# Shaping a minibinder against a halobacterial N-acetyltransferase

A phenylalanine sat in a loop of the target, an N-acetyltransferase from Halobacteria, with an aspartate before it and a valine and two tyrosines after it. An 89-residue minibinder was modelled against this loop and its surroundings. Every structure and binding outcome described here came from computation, not experiment.

Target sequence: MTDLAIVELGPEDADDYLELYRGFEWWADRDRANVERALEHTPLAVGLREAGELVAAARTLTDFVYYAKVYDVVVAESRRGEGFGARLMEAVTETAALDSVDVLELRCREGLVPFYEGAGFEVDDVRADVDGHDEAFVTMNYQR

Starting binder: MTAEERAERLAKALRAQIEDARELGEESELLDSLKYAIVISMNGLGVYIEENPDEEIEELLKEAYEIVKEDYKEKSEETLGGRYFEFKF

Folding the sequences together gives this model.
């Protein structure tokens, strides 16, 4: 914790970003080229490094005017429970890079709603499949 | 960050988005997803050139518009609400 740096990430960080996803089946089929391309598409990606190790990251898709959508929020599997998720979201919501933006939006599984509420996001709309038995997606907003 | 620095980031992102979009077929679900990124980037650049005319950015926006075409309005409303920039190409 004492050597924690907030950094911006680019395509050159693709290997480190890929490493974050090693515990997730979602990324089992992803490779470095795919992660590199995602970062090339991304006007702003925020990471946390502890002693050089990338421990958490998120990407934002933004017009730098009204809106930013937060994607791919991930904390290293071996480092979960140490508060890095909260620190990452604080970095994202407080970054000067988004000073011009009115709202940050994200979608998450319903089980993660308490986490994002702790980061200052509020449930905005339910595009959840309320008639189905599958886990719902919830849209949440942070007003800046 | 300055408005110019924001425009540079958006232009860089948009060029990469366009490059990948051109490699995808019209029926690709990946292309449909990429169009959301393109539309958001276009909006930021549209707002910028309104006050800061720039031929290179204008050409980039025309290239992007050829990709998104009829989807521009719908995808803009789904992300930006009613705040999207209206292009006349």
């Amino acid at each position: 914790m004492t050597d924690l740096a907030i950094v911006e990430l680019g395509p050159e960080d693709a290997d480190d970003y890929l490493e974050l996803y090693r515990g997730f089946e979602w990324w089992a089929d992803r490779d470095r080229a795919n992660v590199e391309r995602a970062l090339e598409h991304t006007p702003l990606a925020v990471g946390l490094r502890e002693a050089g190790e990338l421990v958490a990251a998120a990407r934002t898709l933004t017009d730098f005017v009204y809106y930013a959508k937060v994607y791919d929020v991930v904390v290293a599997e071996s480092r979960r429970g140490e508060g890095f998720g909260a620190r990452l979201m604080e970095a994202v919501t407080e970054t000067a890079a988004l000073d011009s933006v009115d709202v940050l939006e994200l979608r998450c599984r319903e089980g993660l709603v308490p986490f994002y509420e702790g980061a200052g996001f509020e449930v905005d709309d339910v595009r959840a499949d309320v008639d189905g038995h599958d886990e719902a997606f919830v849209t949440m907003n942070y007003q800046r | 960050m300055t408005a110019e620095e924001r425009a540079e980031r958006l232009a860089k992102a948009l060029r990469a988005q366009i490059e990948d979009a051109r490699e995808l077929g019209e029926e690709s679900e990946l292309l449909d997803s990429l169009k959301y990124a393109i539309v958001i980037s276009m909006n930021g650049l549209g707002v910028y050139i309104e006050e800061n005319p720039d031929e290179e950015i204008e050409e980039l926006l025309k290239e992007a518009y050829e990709i998104v075409k009829e989807d521009y309005k719908e995808k803009s409303e789904e992300t930006l609400g009613g705040r999207y920039f209206e292009f006349k190409f």

The binder's first helix ran past target Phe64, Pro43, His41 and Arg37. Its second helix lay against target Leu61, Thr62, Asp63, Val65 and Tyr67, while its third helix and the following loop met target Tyr67 and Tyr66. Each round modified the working design, meaning the best so far, and was judged against it.

## Round 1: R6F and R83S

With R6F and R83S, computed binding went down sharply. In the first helix, Phe6 kept the arginine's contact with target Phe64 and added Ala97. Binder Ser83 still touched target Tyr66 but lost the salt bridge to Asp102. Binder Met1 also left target Phe64, and binder Asn43 lost its hydrogen bond to target Asp63. Neither substitution could be blamed alone.

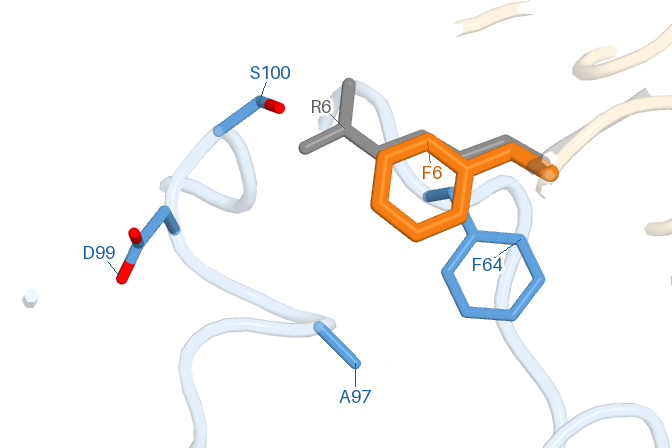
R6F beside target Phe64 and Ala97, with the old side chain gray, the new one orange and target residues blue. Each close-up shows one of several predicted models, with close polar atoms joined by dashes; some don't hold up in repeat predictions, and the text doesn't count them.

## Round 2: L10R and A13N

L10R and A13N came out far behind in the prediction. In the first helix, Leu10 had rested against target Pro43, Asp63 and Phe64, and binder Ala13 against the same proline. The variant could not be placed reliably. Larger, polar side chains plausibly suited this mostly nonpolar patch poorly.

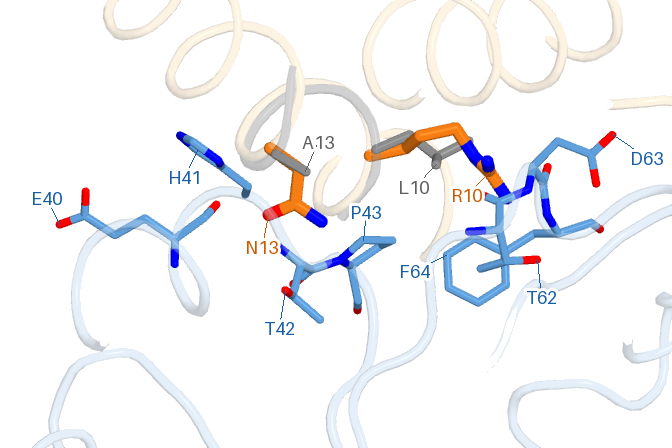
L10R and A13N laid onto the earlier design's pose, near target His41, Pro43 and Phe64.

## Round 3: L10P and I40V

Predicted binding was greatly reduced by L10P and I40V, and no dependable complex emerged. Proline lacks the backbone hydrogen a helix needs, so it may have distorted the turn facing target Pro43. Valine shortened Ile40, which had reached from the binder's second helix to target Leu61, Thr62, Asp63 and Tyr67. Either change could have mattered.

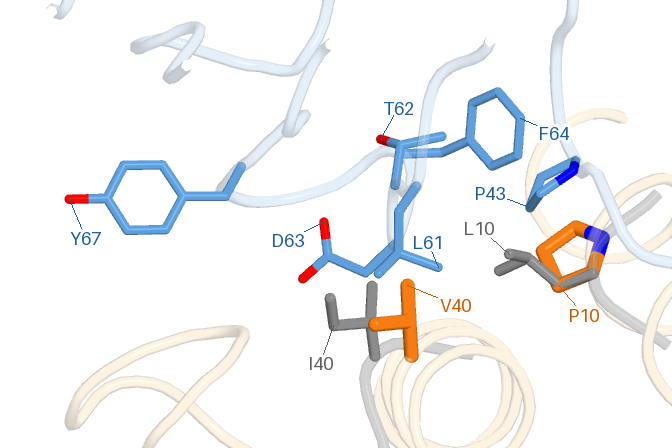
L10P and I40V with target Pro43, Leu61, Phe64 and Tyr67.

## Round 4: G25P and V47Y

Computed binding went up with G25P and V47Y. In the second helix, Val47 had touched only target Val65, whereas tyrosine also reached Tyr66. Binder position 25, in a loop, made no lasting contact either way. The wider aromatic contact may have helped, though proline could also have stiffened the loop. Both substitutions entered the working design, despite lost contacts from binder Leu10 and Asn43 to target Asp63 and from binder Leu34 to target His41.

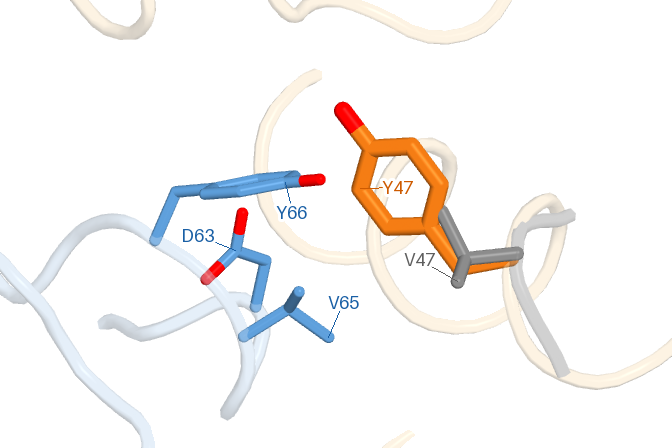
V47Y next to target Asp63, Val65 and Tyr66.

## Round 5: G44H

G44H was expected to hurt badly. Gly44, in the binder's second helix, had only grazed target Asp63, and the histidine variant found no convincing placement. The helix probably passed too close to the target loop to accommodate a ring.

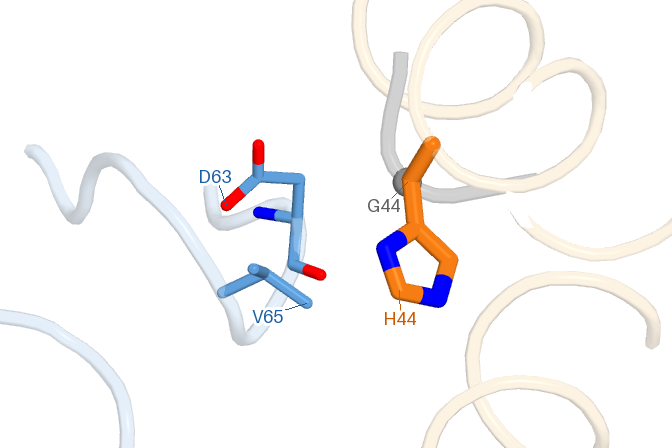
G44H beside target Asp63 and Val65.

## Round 6: L10F and A16Y

Pairing L10F with A16Y sent computed binding steeply down. Binder Leu10 had contacted target Pro43 and Phe64, and binder Ala16 had met target Glu40. The new arrangement was too uncertain to read, but two bulky rings on the first helix may have crowded the interface.

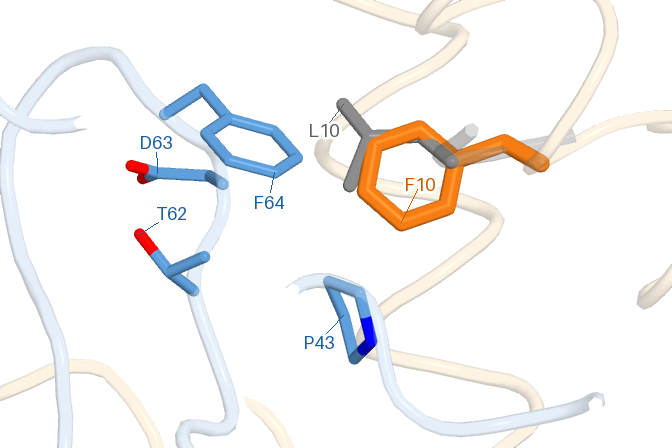
L10F among target Pro43, Thr62, Asp63 and Phe64.

## Round 7: G44R and L80K

The variant carrying G44R and L80K fell far behind in the prediction, with no trustworthy bound structure. Arginine might have paired with target Asp63, yet it added bulk at binder position 44, as histidine had. Lysine put a charge where Leu80, in the third helix, had leaned on target Tyr67. Their effects could not be separated.

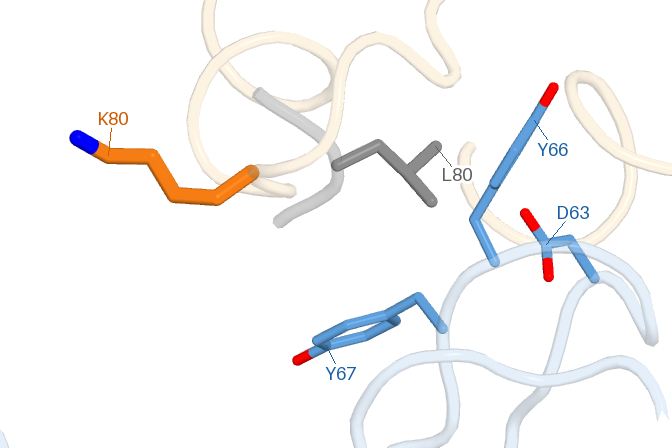
L80K laid onto the earlier design's pose, near target Asp63, Tyr66 and Tyr67.

## Round 8: S33Y

S33Y improved predicted binding. Ser33, in the second helix, had made no consistent contact, but tyrosine hydrogen-bonded to target Arg59 and lay against Leu61 and Tyr71. Its length apparently bridged a gap, bringing a ring to nonpolar surfaces and a hydroxyl to a polar partner. The contacts lost in round 4 also returned, and Tyr33 was carried forward.

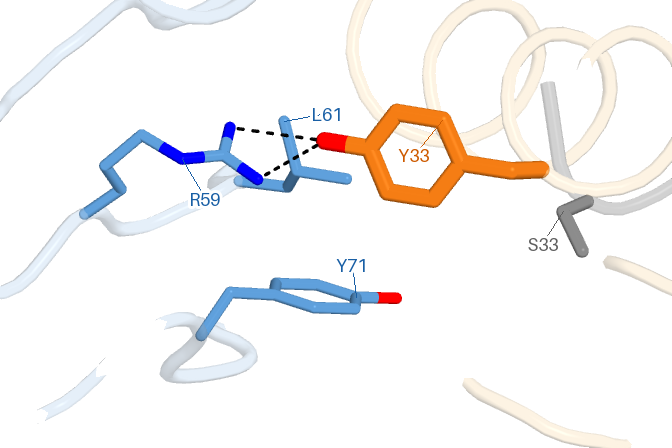
S33Y with target Arg59, Leu61 and Tyr71.

## Round 9: M1Q and R83E

After M1Q and R83E, predicted binding was essentially unchanged. At the binder's N-terminus, Gln1 kept target Ala97 but lost Phe64. Binder Glu83 touched target Tyr66, as arginine had. Hydrogen bonds from binder Arg9 to the target Pro43 backbone and from binder Asn43 to target Asp63 disappeared at little apparent cost. Neither substitution was kept.

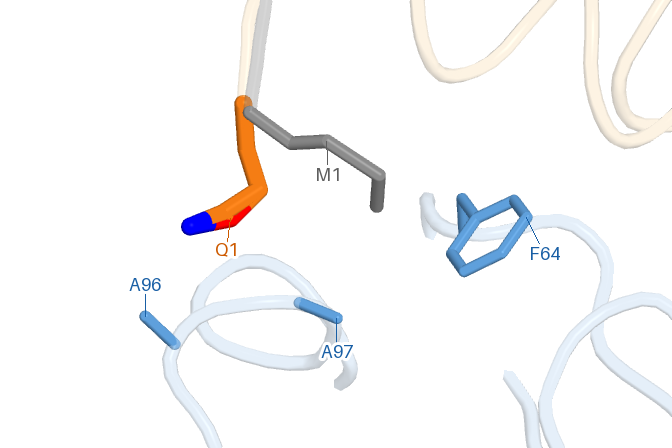
M1Q near target Phe64, Ala96 and Ala97.

## Round 10: A13S

A13S came out about level in the prediction and was not adopted. Serine sat against target Pro43 as alanine had, although binder Asn43 lost its hydrogen bond to target Asp63. This first-helix position seemed to tolerate polarity in a small side chain.

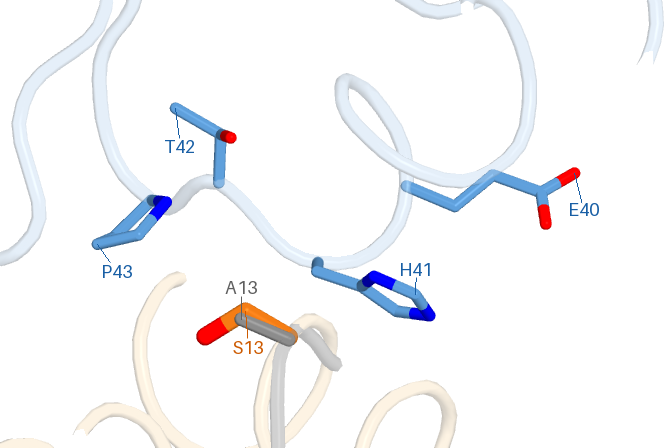
A13S beside target His41, Thr42 and Pro43.

## Round 11: A13S and I49V

Combining A13S with I49V left computed binding much where it was. Binder Ser13 now touched target His41 as well as Pro43, while binder Tyr47 lost target Val65. Neither isoleucine nor valine at position 49, in the second helix, engaged the target steadily. The working design stayed the same.

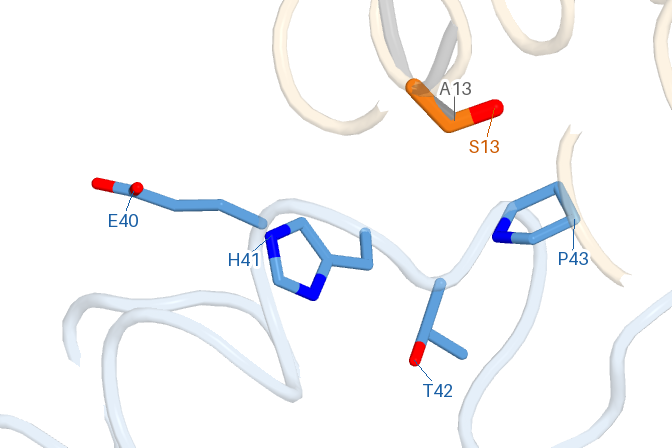
A13S with target Glu40, His41 and Pro43.

## Round 12: E23K and Y36L

E23K and Y36L came out ahead in the prediction, and both were kept. Position 23, in the first helix, had no regular target partner before or after. In the second helix, Leu36 merely brushed target Lys69 and Tyr71, where the old tyrosine had held no stable contact. Binder Asn43 again lost its bond to target Asp63. These contacts did not explain the gain.

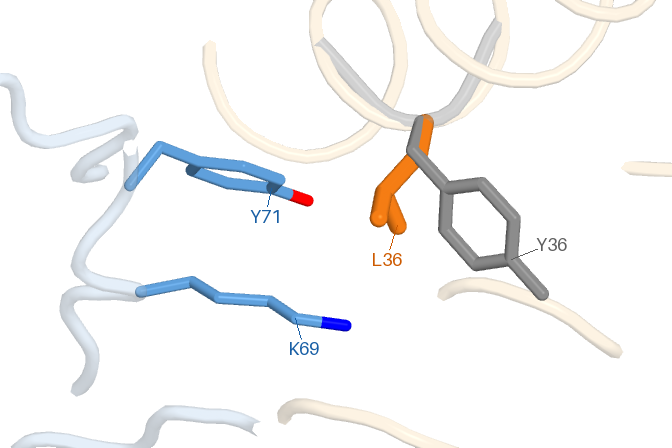
Y36L near target Lys69 and Tyr71.

## Round 13: Y33L

Y33L reduced predicted binding. Leucine kept neither the hydrogen bond to target Arg59 nor the packing against Leu61 and Tyr71. Together with the original serine, this suggested that binder position 33 needed tyrosine's reach, ring or hydroxyl placement, and that nonpolar character alone was insufficient.

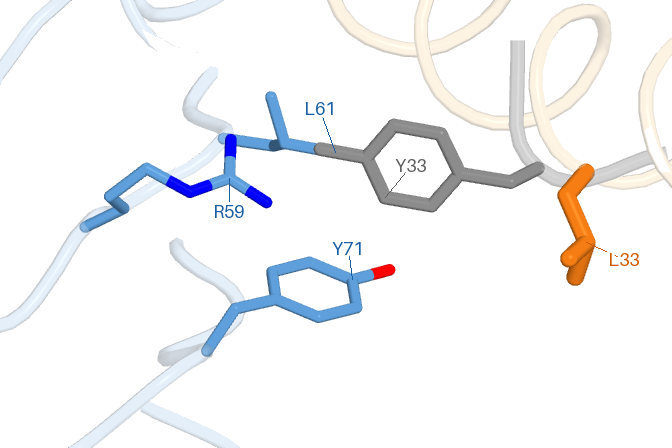
Y33L with target Arg59, Leu61 and Tyr71.

## Round 14: L10Q and Q17S

L10Q and Q17S together were expected to hurt. Binder Gln10 kept target Phe64 and bonded to the Thr62 backbone, but gave up Pro43 and Asp63. Further along the first helix, Ser17 only skimmed target His41, apparently too short to repeat glutamine's backbone hydrogen bond. New bonds from binder Arg6 to the target backbone at Ala96 and Ala97 did not make up the difference.

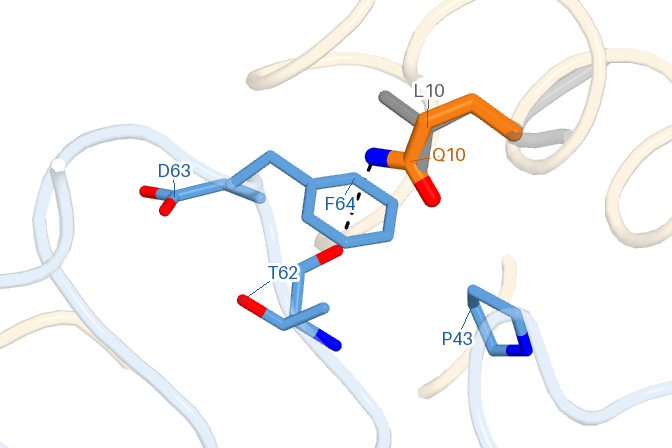
L10Q among target Pro43, Thr62, Asp63 and Phe64.

## Round 15: D20T

Computed binding held roughly steady with D20T, which was not retained. Threonine, in the first helix, lost aspartate's salt bridge to target Arg37 but preserved the hydrogen bond and packing with His41. That salt bridge therefore seemed dispensable.

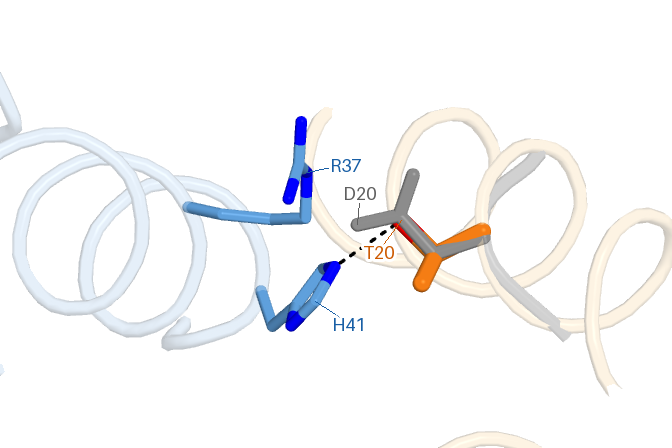
D20T beside target Arg37 and His41.

## Round 16: R6K and R83W

R6K and R83W made little difference to predicted binding, and neither was carried forward. Binder Lys6 still lay on target Phe64. Binder Trp83 hardly reached target Tyr66 and lacked arginine's salt bridge to Asp102, so losing that bridge was unlikely to explain round 1 by itself.

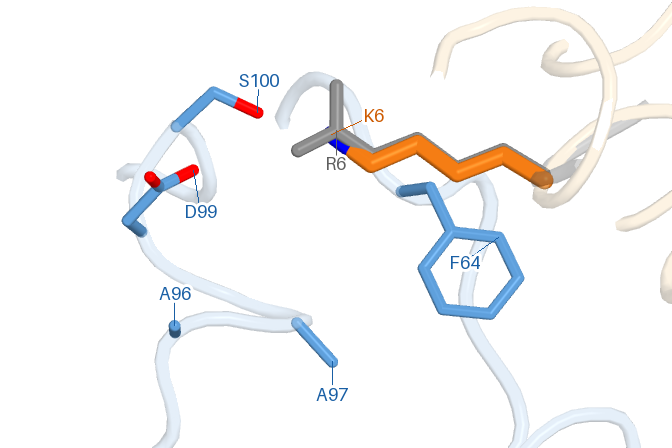
R6K near target Phe64, Ala96 and Ala97.

## Round 17: D20K and L80K

With D20K and L80K, computed binding went down. Binder Lys20 still touched target His41 but lost the hydrogen bond and brought a positive charge close to target Arg37. Binder Lys80 kept target Tyr67 and traded Tyr66 for Val103, Asn141 and a salt bridge to Asp124. Repulsion at position 20 was a plausible cause, though it was not tested alone.

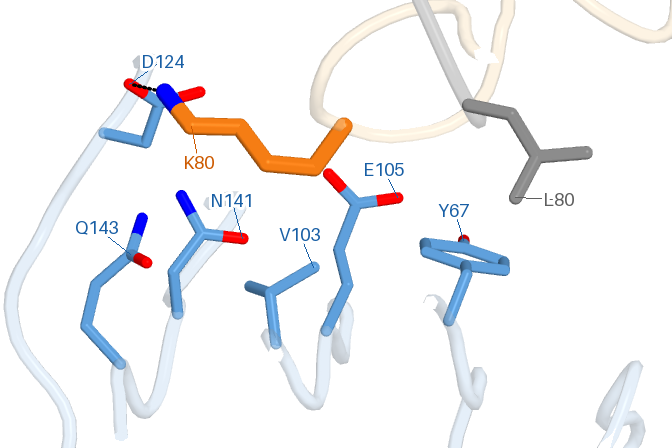
L80K with the old binder laid onto the new pose, near target Tyr67, Val103, Asp124 and Asn141.

## The final design: E23K, G25P, S33Y, Y36L and V47Y

The working design from round 12 was the best overall, far ahead of the start in predicted binding. Its confidently modelled interface also included a salt bridge from binder Glu19 to target Arg37.

Final binder: MTAEERAERLAKALRAQIEDARKLPEESELLDYLKLAIVISMNGLGYYIEENPDEEIEELLKEAYEIVKEDYKEKSEETLGGRYFEFKF

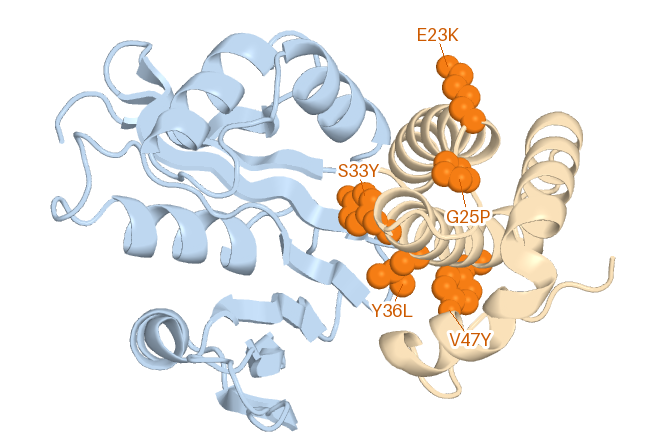
The final complex, with the target pale blue, the binder pale orange and side chains changed from the start as orange spheres.

## What this target wanted from a binder

The predictions most clearly favored tyrosine at binder position 33, against target Arg59, Leu61 and Tyr71. Along the same helix they favored Ile40, a tiny Gly44 beside target Asp63, and an aromatic residue at 47 over target Val65 and Tyr66. Leucines suited binder position 10, at target Pro43 and Phe64, and position 80, at target Tyr66 and Tyr67. Of these, only positions 33 and 44 were tested singly, and binder Lys23, Pro25 and Leu36 likewise arrived in pairs of substitutions.

On the first helix, the predictions also favored a small residue at 13 and hydrogen-bonding partners for target His41 at 17 and 20. Binder positions 1 and 83 appeared more forgiving, and position 6 accepted arginine or lysine. The models argued against bulk at 44 and serine or leucine at 33, and less directly against replacing binder Leu10 or putting lysine at 20 or 80.